# Shaping a minibinder for GreA

How does a small helical protein grip a surface of strands, loops and a little helix, where oily side chains lie among charged ones? It must cover nonpolar groups without leaving polar ones stripped of water and unpaired. The target here is the transcription elongation factor GreA from Katanobacteria.

Target sequence: MEDIKMLTPEGEKKLKEELSALKERRKVVMEKVKFARSLGDLSENDEYSSARDEQAFVDGKIKMIEATLKVAKVVKKDDGNKVVSLGCTVSIASNGDKTEFNLVGATEADPLNGKISCESPLGVALLAKKVGDRIDFEAPVGKVTYTILEVR

Starting minibinder, 66 residues: MSRRRTREEIRRELEELAAALERYGVRFPGRTMRLIVAVIEEQPPEEREANIAVLRRKLAEARRRQ

The predicted pose of the binder on its target:
Amino acid sequence: MEDIKMLTPEGEKKLKEELSALKERRKVVMEKVKFARSLGDLSENDEYSSARDEQAFVDGKIKMIEATLKVAKVVKKDDGNKVVSLGCTVSIASNGDKTEFNLVGATEADPLNGKISCESPLGVALLAKKVGDRIDFEAPVGKVTYTILEVR
Amino acid sequence: MSRRRTREEIRRELEELAAALERYGVRFPGRTMRLIVAVIEEQPPEEREANIAVLRRKLAEARRRQ
């Protein structure tokens, strides 16, 4: 299951702008509901029913956009162009936890200091991948899926 | 030369070491213990045993602080 949503900076900006516009629209709809309530018998008030339906729609959209932004990882265009190769520092995530490794030659491997061999199973799985790619890796507790967050 | 350990024996030791290191608060900055032991498990035997020895030493040091 995916716990992180990847967005471009432009995509994040558009969502934030839409959220702001929806919040302003919510203010207008709330006044419509308030005004319609003042007109008397709510059971036959089409204006009230219509305003309440619009309120539910706007609130639902706001909630959905806020949820997306909460889990979003913004990926810059330059980061998305870089490919994992020997000498890179790679950040990966699983279950919301971030881990960073230097990808090095086999003779330089030192997992306790974050240096993994490009010839190791994890290193081989990371080679030629880009930001946003997923890899599967066999761990003692079973297969785990990692997402590449950053390549430097 | 010691007897070669089976894959299951090595996995169990690494799991036990990981749990103990976490319990005593040993951390590796920017890395999860689970991924570290997974990488160590896949190393050639000589490198793997050297890194297990390092983990045992770190655990012993952490226990002395208790």

All structures and effects on binding described here are computed, and none is measured in a laboratory. Replacements are always in the binder, and each design is compared with the reference, the best one so far. The first reference is the starting minibinder, which has no reliable placement on GreA.

## 1. Q43W and N51F

Is the Q43W/N51F variant predicted to strengthen or weaken binding?

Prediction: It weakens it. Aromatic rings replace polar amides in a loop and in helix 3, adding surface that could be buried. Neither version docks convincingly, so contacts cannot explain the decline. Both replacements are dropped.

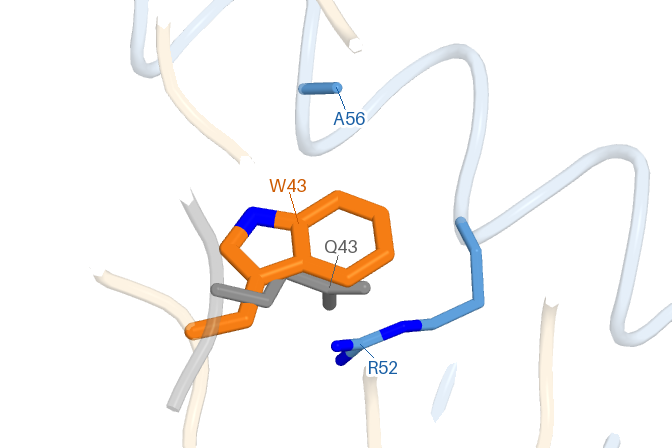
Q43W near target R52 and A56, with the old binder overlaid on the new pose; in close-ups the old side chain is gray, the new one orange and target residues blue. Here and below, any dashes link polar atoms that lie close in one sampled model; the text goes by what most predictions agree on, which may be fewer bonds.

## 2. G30K and E42R

Are G30K and E42R together harmful or helpful to the complex?

Prediction: Neither; roughly neutral. A flexible loop glycine and a helix 2 acid both become positively charged, yet the binder's position stays uncertain. The reference stands.

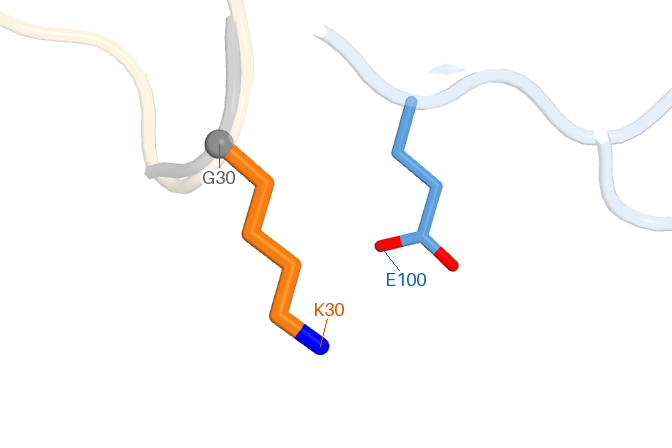
G30K beside target E100.

## 3. R11F

Would R11F help or hurt the interaction with GreA?

Prediction: Neither, really. Trading a charge for a nonpolar ring on helix 1 is not enough to settle the binder on a site, and the replacement is set aside.

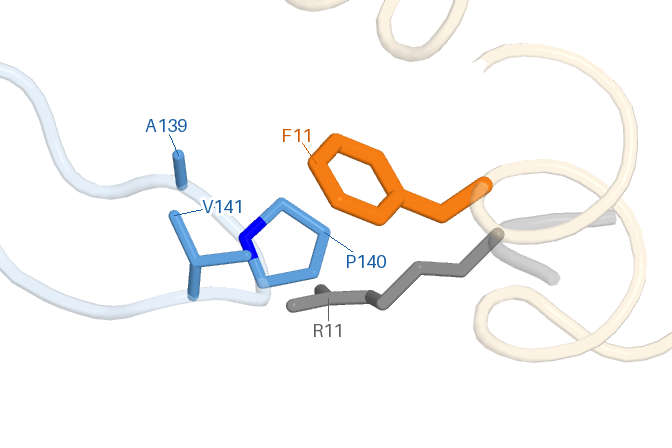
R11F with target A139, P140 and V141.

## 4. R11K, L35R and E41D

Should R11K, L35R and E41D go into affinity maturation?

Prediction: No; they seem to undermine binding. The helix 1 replacement is conservative, while helix 2 gets a shorter acid and a charge in place of leucine. Losing that leucine might be costly, but with no trustworthy pose the cause stays open.

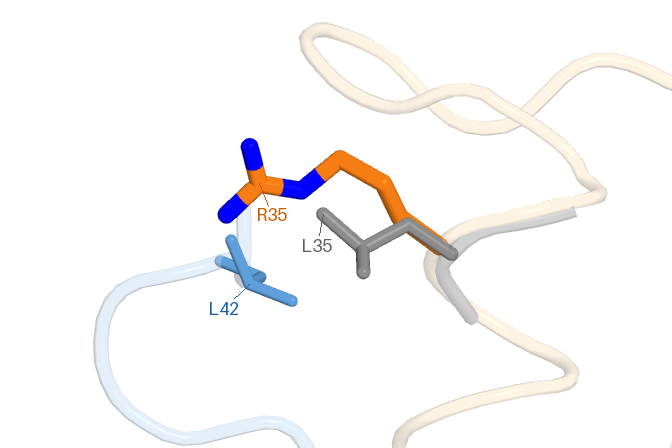
L35R near target L42, with the old binder overlaid on the new pose.

## 5. R11Y and R31P

Is the R11Y/R31P variant an improvement on the reference?

Prediction: Yes, an improvement, and a credible pose emerges. Y11 on helix 1 rests against target P140 and V141, while P31 in a loop meets target G114. Aromatic rings suit proline surfaces, and a proline can stiffen a loop, though neither replacement is tested alone. This becomes the reference.

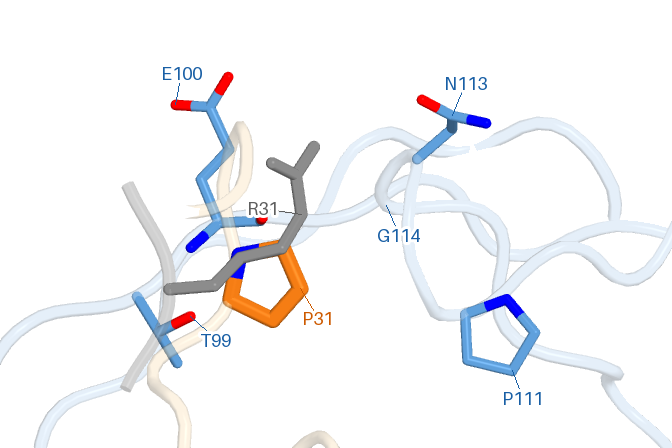
R31P with target T99, E100, P111, N113 and G114.

## 6. N51M

Does N51M make the binder stick better?

Prediction: No, it makes binding worse. N51 on helix 3 lies against target L112. Methionine might seem a natural partner for leucine, but the binder no longer docks reliably, perhaps because the longer side chain does not fit. N51 stays.

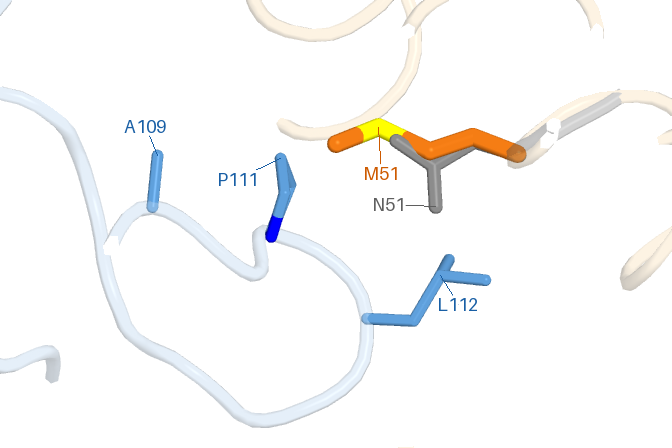
N51M with target A109, P111 and L112, the variant overlaid on the earlier pose.

## 7. R34E and E42D

Is the R34E/E42D variant expected to strengthen or weaken binding?

Prediction: Neither; binding stays about the same. On helix 2, R34 has no lasting partner, whereas E34 brings a negative charge near target D97, also negative. E42 leans on target P121, but the shorter D42 only grazes P121 and F137. Binder P29 gains target N113 as binder Q43 loses target P111. The pair is not kept.

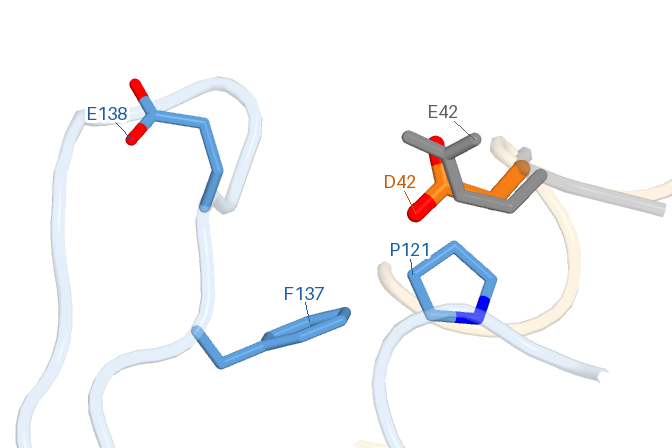
E42D with target P121, F137 and E138.

## 8. A38H

Is A38H harmful or helpful to the complex?

Prediction: Helpful. A38 on helix 2 touches only target F137. Histidine keeps that contact, reaches target V144 and hydrogen-bonds to target Y146. A ring with polar nitrogens seems well matched to a nonpolar patch bearing a hydroxyl. Although binder I40 loses touch with target L112, this is the new reference.

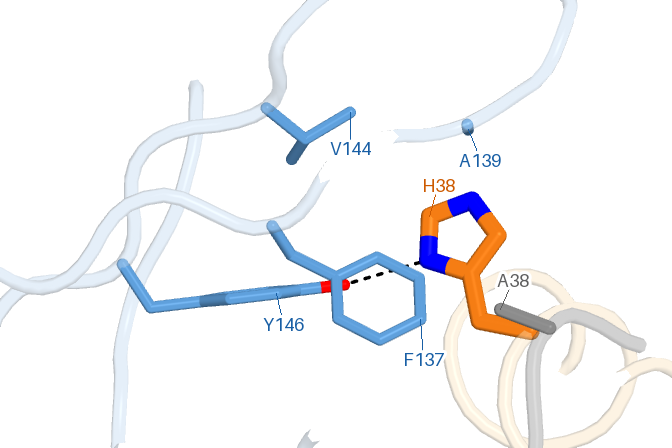
A38H with target F137, A139, V144 and Y146.

## 9. K58R

Would K58R help or hurt the interaction?

Prediction: Neither, really. This helix 3 position keeps its charge and has no persistent contact with GreA either way. Elsewhere, binder L35 and I40 pick up target Y146 and L112, while binder E42 loses target F137. K58 is retained.

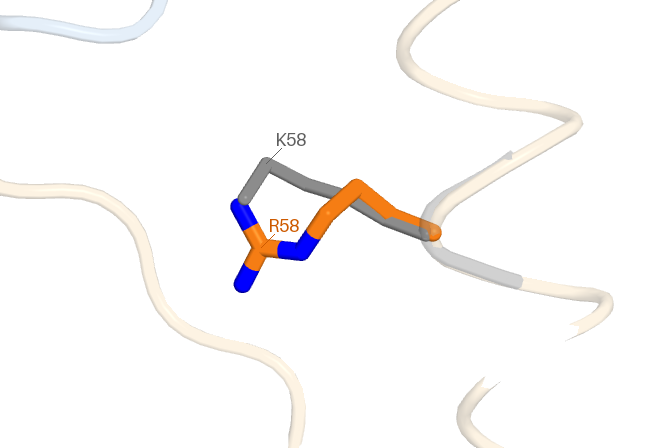
K58R, with the old binder overlaid on the new pose and no target residue near enough to draw.

## 10. P31L, E41V and E42D

Should P31L, E41V and E42D go into affinity maturation?

Prediction: Yes; they seem to boost binding greatly. L31 keeps the loop's contact with target G114 and adds L112. On helix 2, V41 brushes target F137 where E41 had no regular partner, and D42 holds target P121 but gives up F137.

The backbone of binder G30 now hydrogen-bonds to target T99 and the backbone of E100, and binder H38 packs against target Y146. Binder T32 lets go of target T99, and binder Y11 of target V141. Removing proline may free the loop to pair with the target strand, but the credit cannot be divided. All three enter the reference.

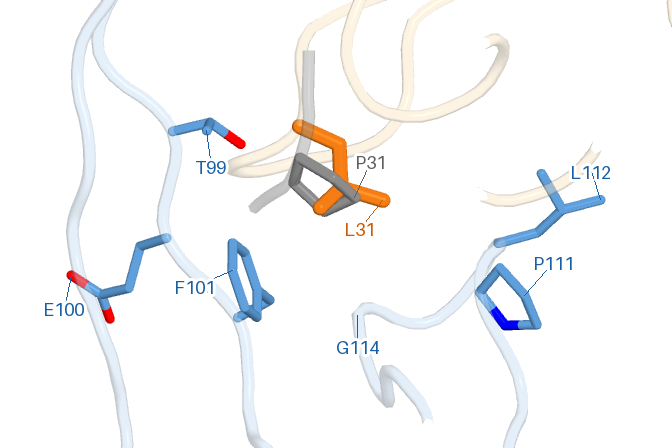
P31L with target T99, E100, F101, P111, L112 and G114.

## 11. I36V

Does I36V improve on the reference?

Prediction: No, it is a step backward. Both side chains reach from helix 2 to target L112. Valine is one carbon smaller and may fill the space less snugly, though the contacts show no difference. I36 stays.

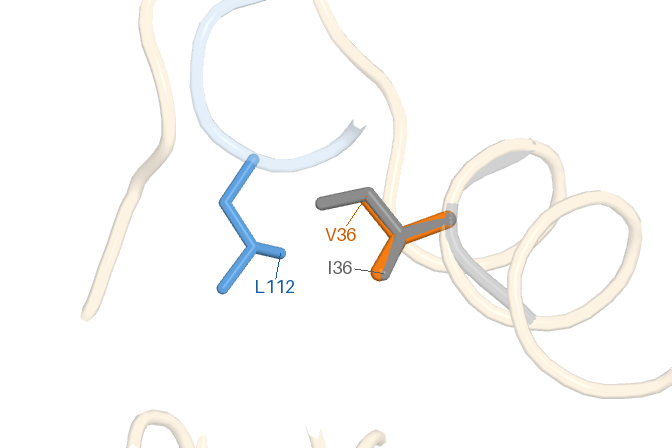
I36V beside target L112.

## 12. D42A

Does D42A make the binder stick better?

Prediction: No, it makes binding much worse. Alanine on helix 2 still touches target P121, and binder Y11 regains target V141. However, binder R7 loses its hydrogen bond to the backbone of target E138, and binder H38 stops packing against target Y146. The aspartate may help position other binder residues, an indirect role that is only an inference. D42 stays.

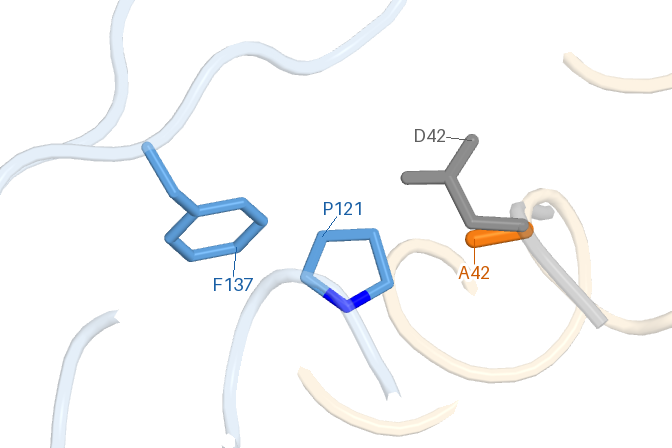
D42A with target P121 and F137.

## 13. Y11R and Q43Y

Is the Y11R/Q43Y variant predicted to strengthen or weaken binding?

Prediction: It weakens it sharply. In the reference, Y11 on helix 1 covers target A139 and P140, and loop residue Q43 rests on target P111. The variant has no dependable pose. Either a charge facing nonpolar residues or extra bulk in the loop could be responsible, and neither replacement is kept.

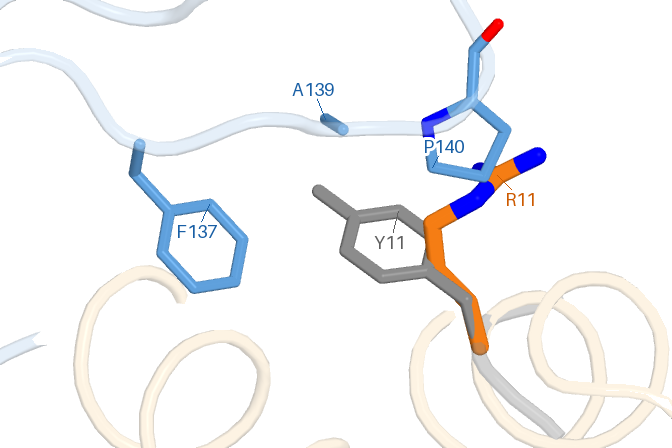
Y11R with target F137, A139 and P140, the variant overlaid on the earlier pose.

## 14. I36V and D42Y

Are I36V and D42Y together harmful or helpful?

Prediction: Harmful. On helix 2, V36 still meets target L112. Y42 extends beyond target P121 to F137 and P140 and hydrogen-bonds to the backbone of E138. Binder R7 loses its own bond to that backbone, and binder H38 its packing against target Y146. Binder R7 and V41 gain target P140, and binder Y11 gains target V141, so broader contact is no guarantee of improvement. Since I36V is unfavorable alone, the tyrosine's share is unclear. The reference stands.

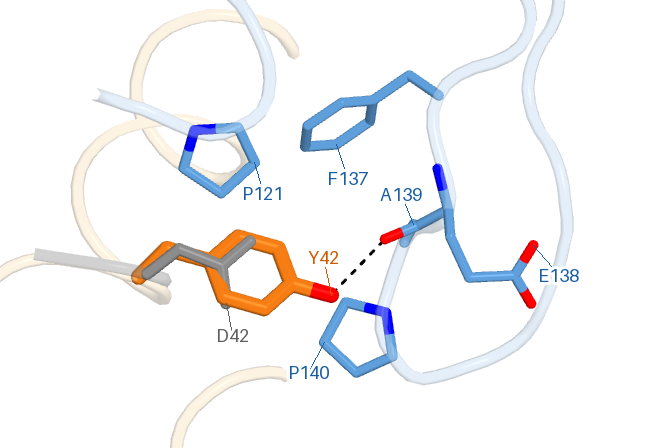
D42Y with target P121, F137, E138, A139 and P140.

## 15. I40T

Would I40T help or hurt the interaction?

Prediction: Hurt. I40 on helix 2 only skims target L112, and the smaller, polar threonine has no sustained contact. The isoleucine may shelter the edge of the interface or support the binder's own fold. It stays.

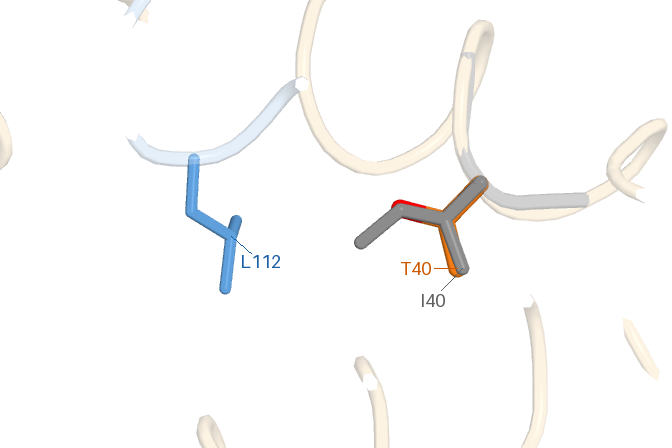
I40T beside target L112.

## 16. R7Y, L31T and H38W

Should R7Y, L31T and H38W go into affinity maturation?

Prediction: No; they seem to undermine binding severely. Y7 on helix 1 lies against target P140 instead of bonding to the E138 backbone. T31 in the loop leaves target L112 and G114 and just grazes T99 and E100. W38 on helix 2 spreads onto target A139 and P140 but lacks histidine's hydrogen bond to Y146.

Binder G30 also loses its bond to target T99, while binder E8 and Y11 lose target P140 and A139, respectively. A new salt bridge from binder R34 to target D97, and Y11's return to target V141, evidently do not compensate. No single replacement can be blamed.

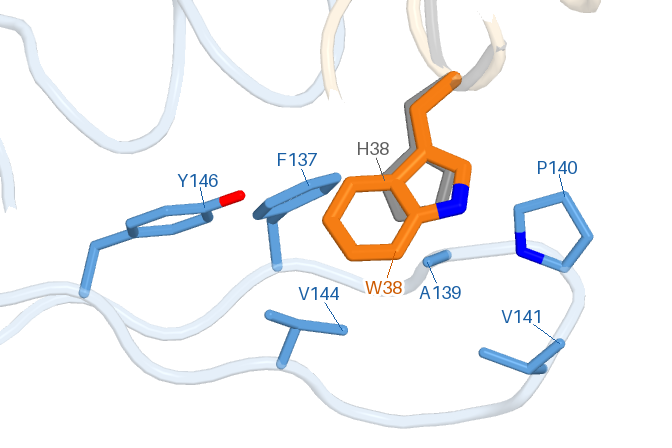
H38W with target F137, A139, P140, V141, V144 and Y146, the old binder overlaid on the new pose.

## 17. R7H

Is R7H an improvement on the reference?

Prediction: No, it is a large step backward. R7 reaches from helix 1 to hydrogen-bond with the backbone of target E138, whereas histidine makes only glancing contact with target P140. Arginine's length and hydrogen-bond donors probably both matter. R7 stays.

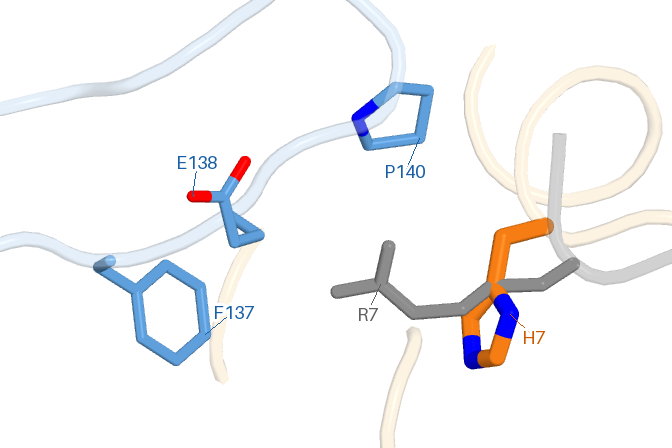
R7H with target F137, E138 and P140.

## What does GreA want from a binder?

Design 10 is the best overall, with a confidently modelled interface and far better predicted binding than the start. It carries R11Y, R31L, A38H, E41V and E42D.

Final sequence: MSRRRTREEIYRELEELAAALERYGVRFPGLTMRLIVHVIVDQPPEEREANIAVLRRKLAEARRRQ

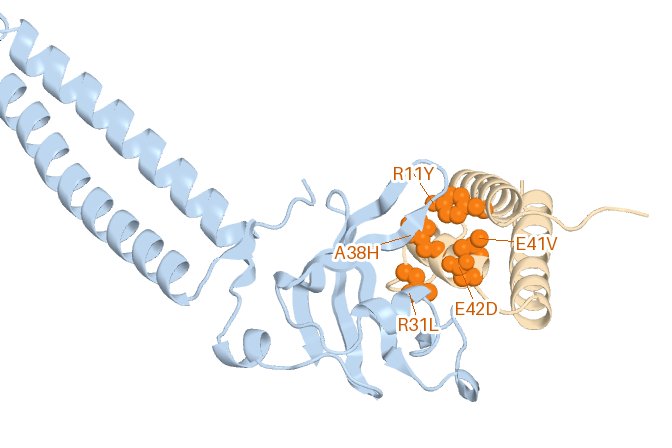
The final complex, with the target pale blue, the binder pale orange and side chains that differ from the start as orange spheres.

The predictions favor a close-fitting, mostly nonpolar collar around target L112, formed by binder F28, L31, I36, N51, V54 and L55, with I40 at its edge. Binder L35 covers target T99 and F101, and binder V39 and Q43 meet target P111. Binder Y11 lays an aromatic ring over target A139 and P140.

They also favor well-placed hydrogen bonds: a long arginine at binder position 7 reaching the target E138 backbone, a histidine at 38 that packs and bonds to target Y146, and the binder's G30 backbone pairing with target T99 and E100. At binder position 42, beside target P121, aspartate is strongly preferred to alanine.

They argue against trimming binder I36 or I40, lengthening N51 to methionine, and giving up those hydrogen bonds for bulkier rings, however much extra surface the rings cover.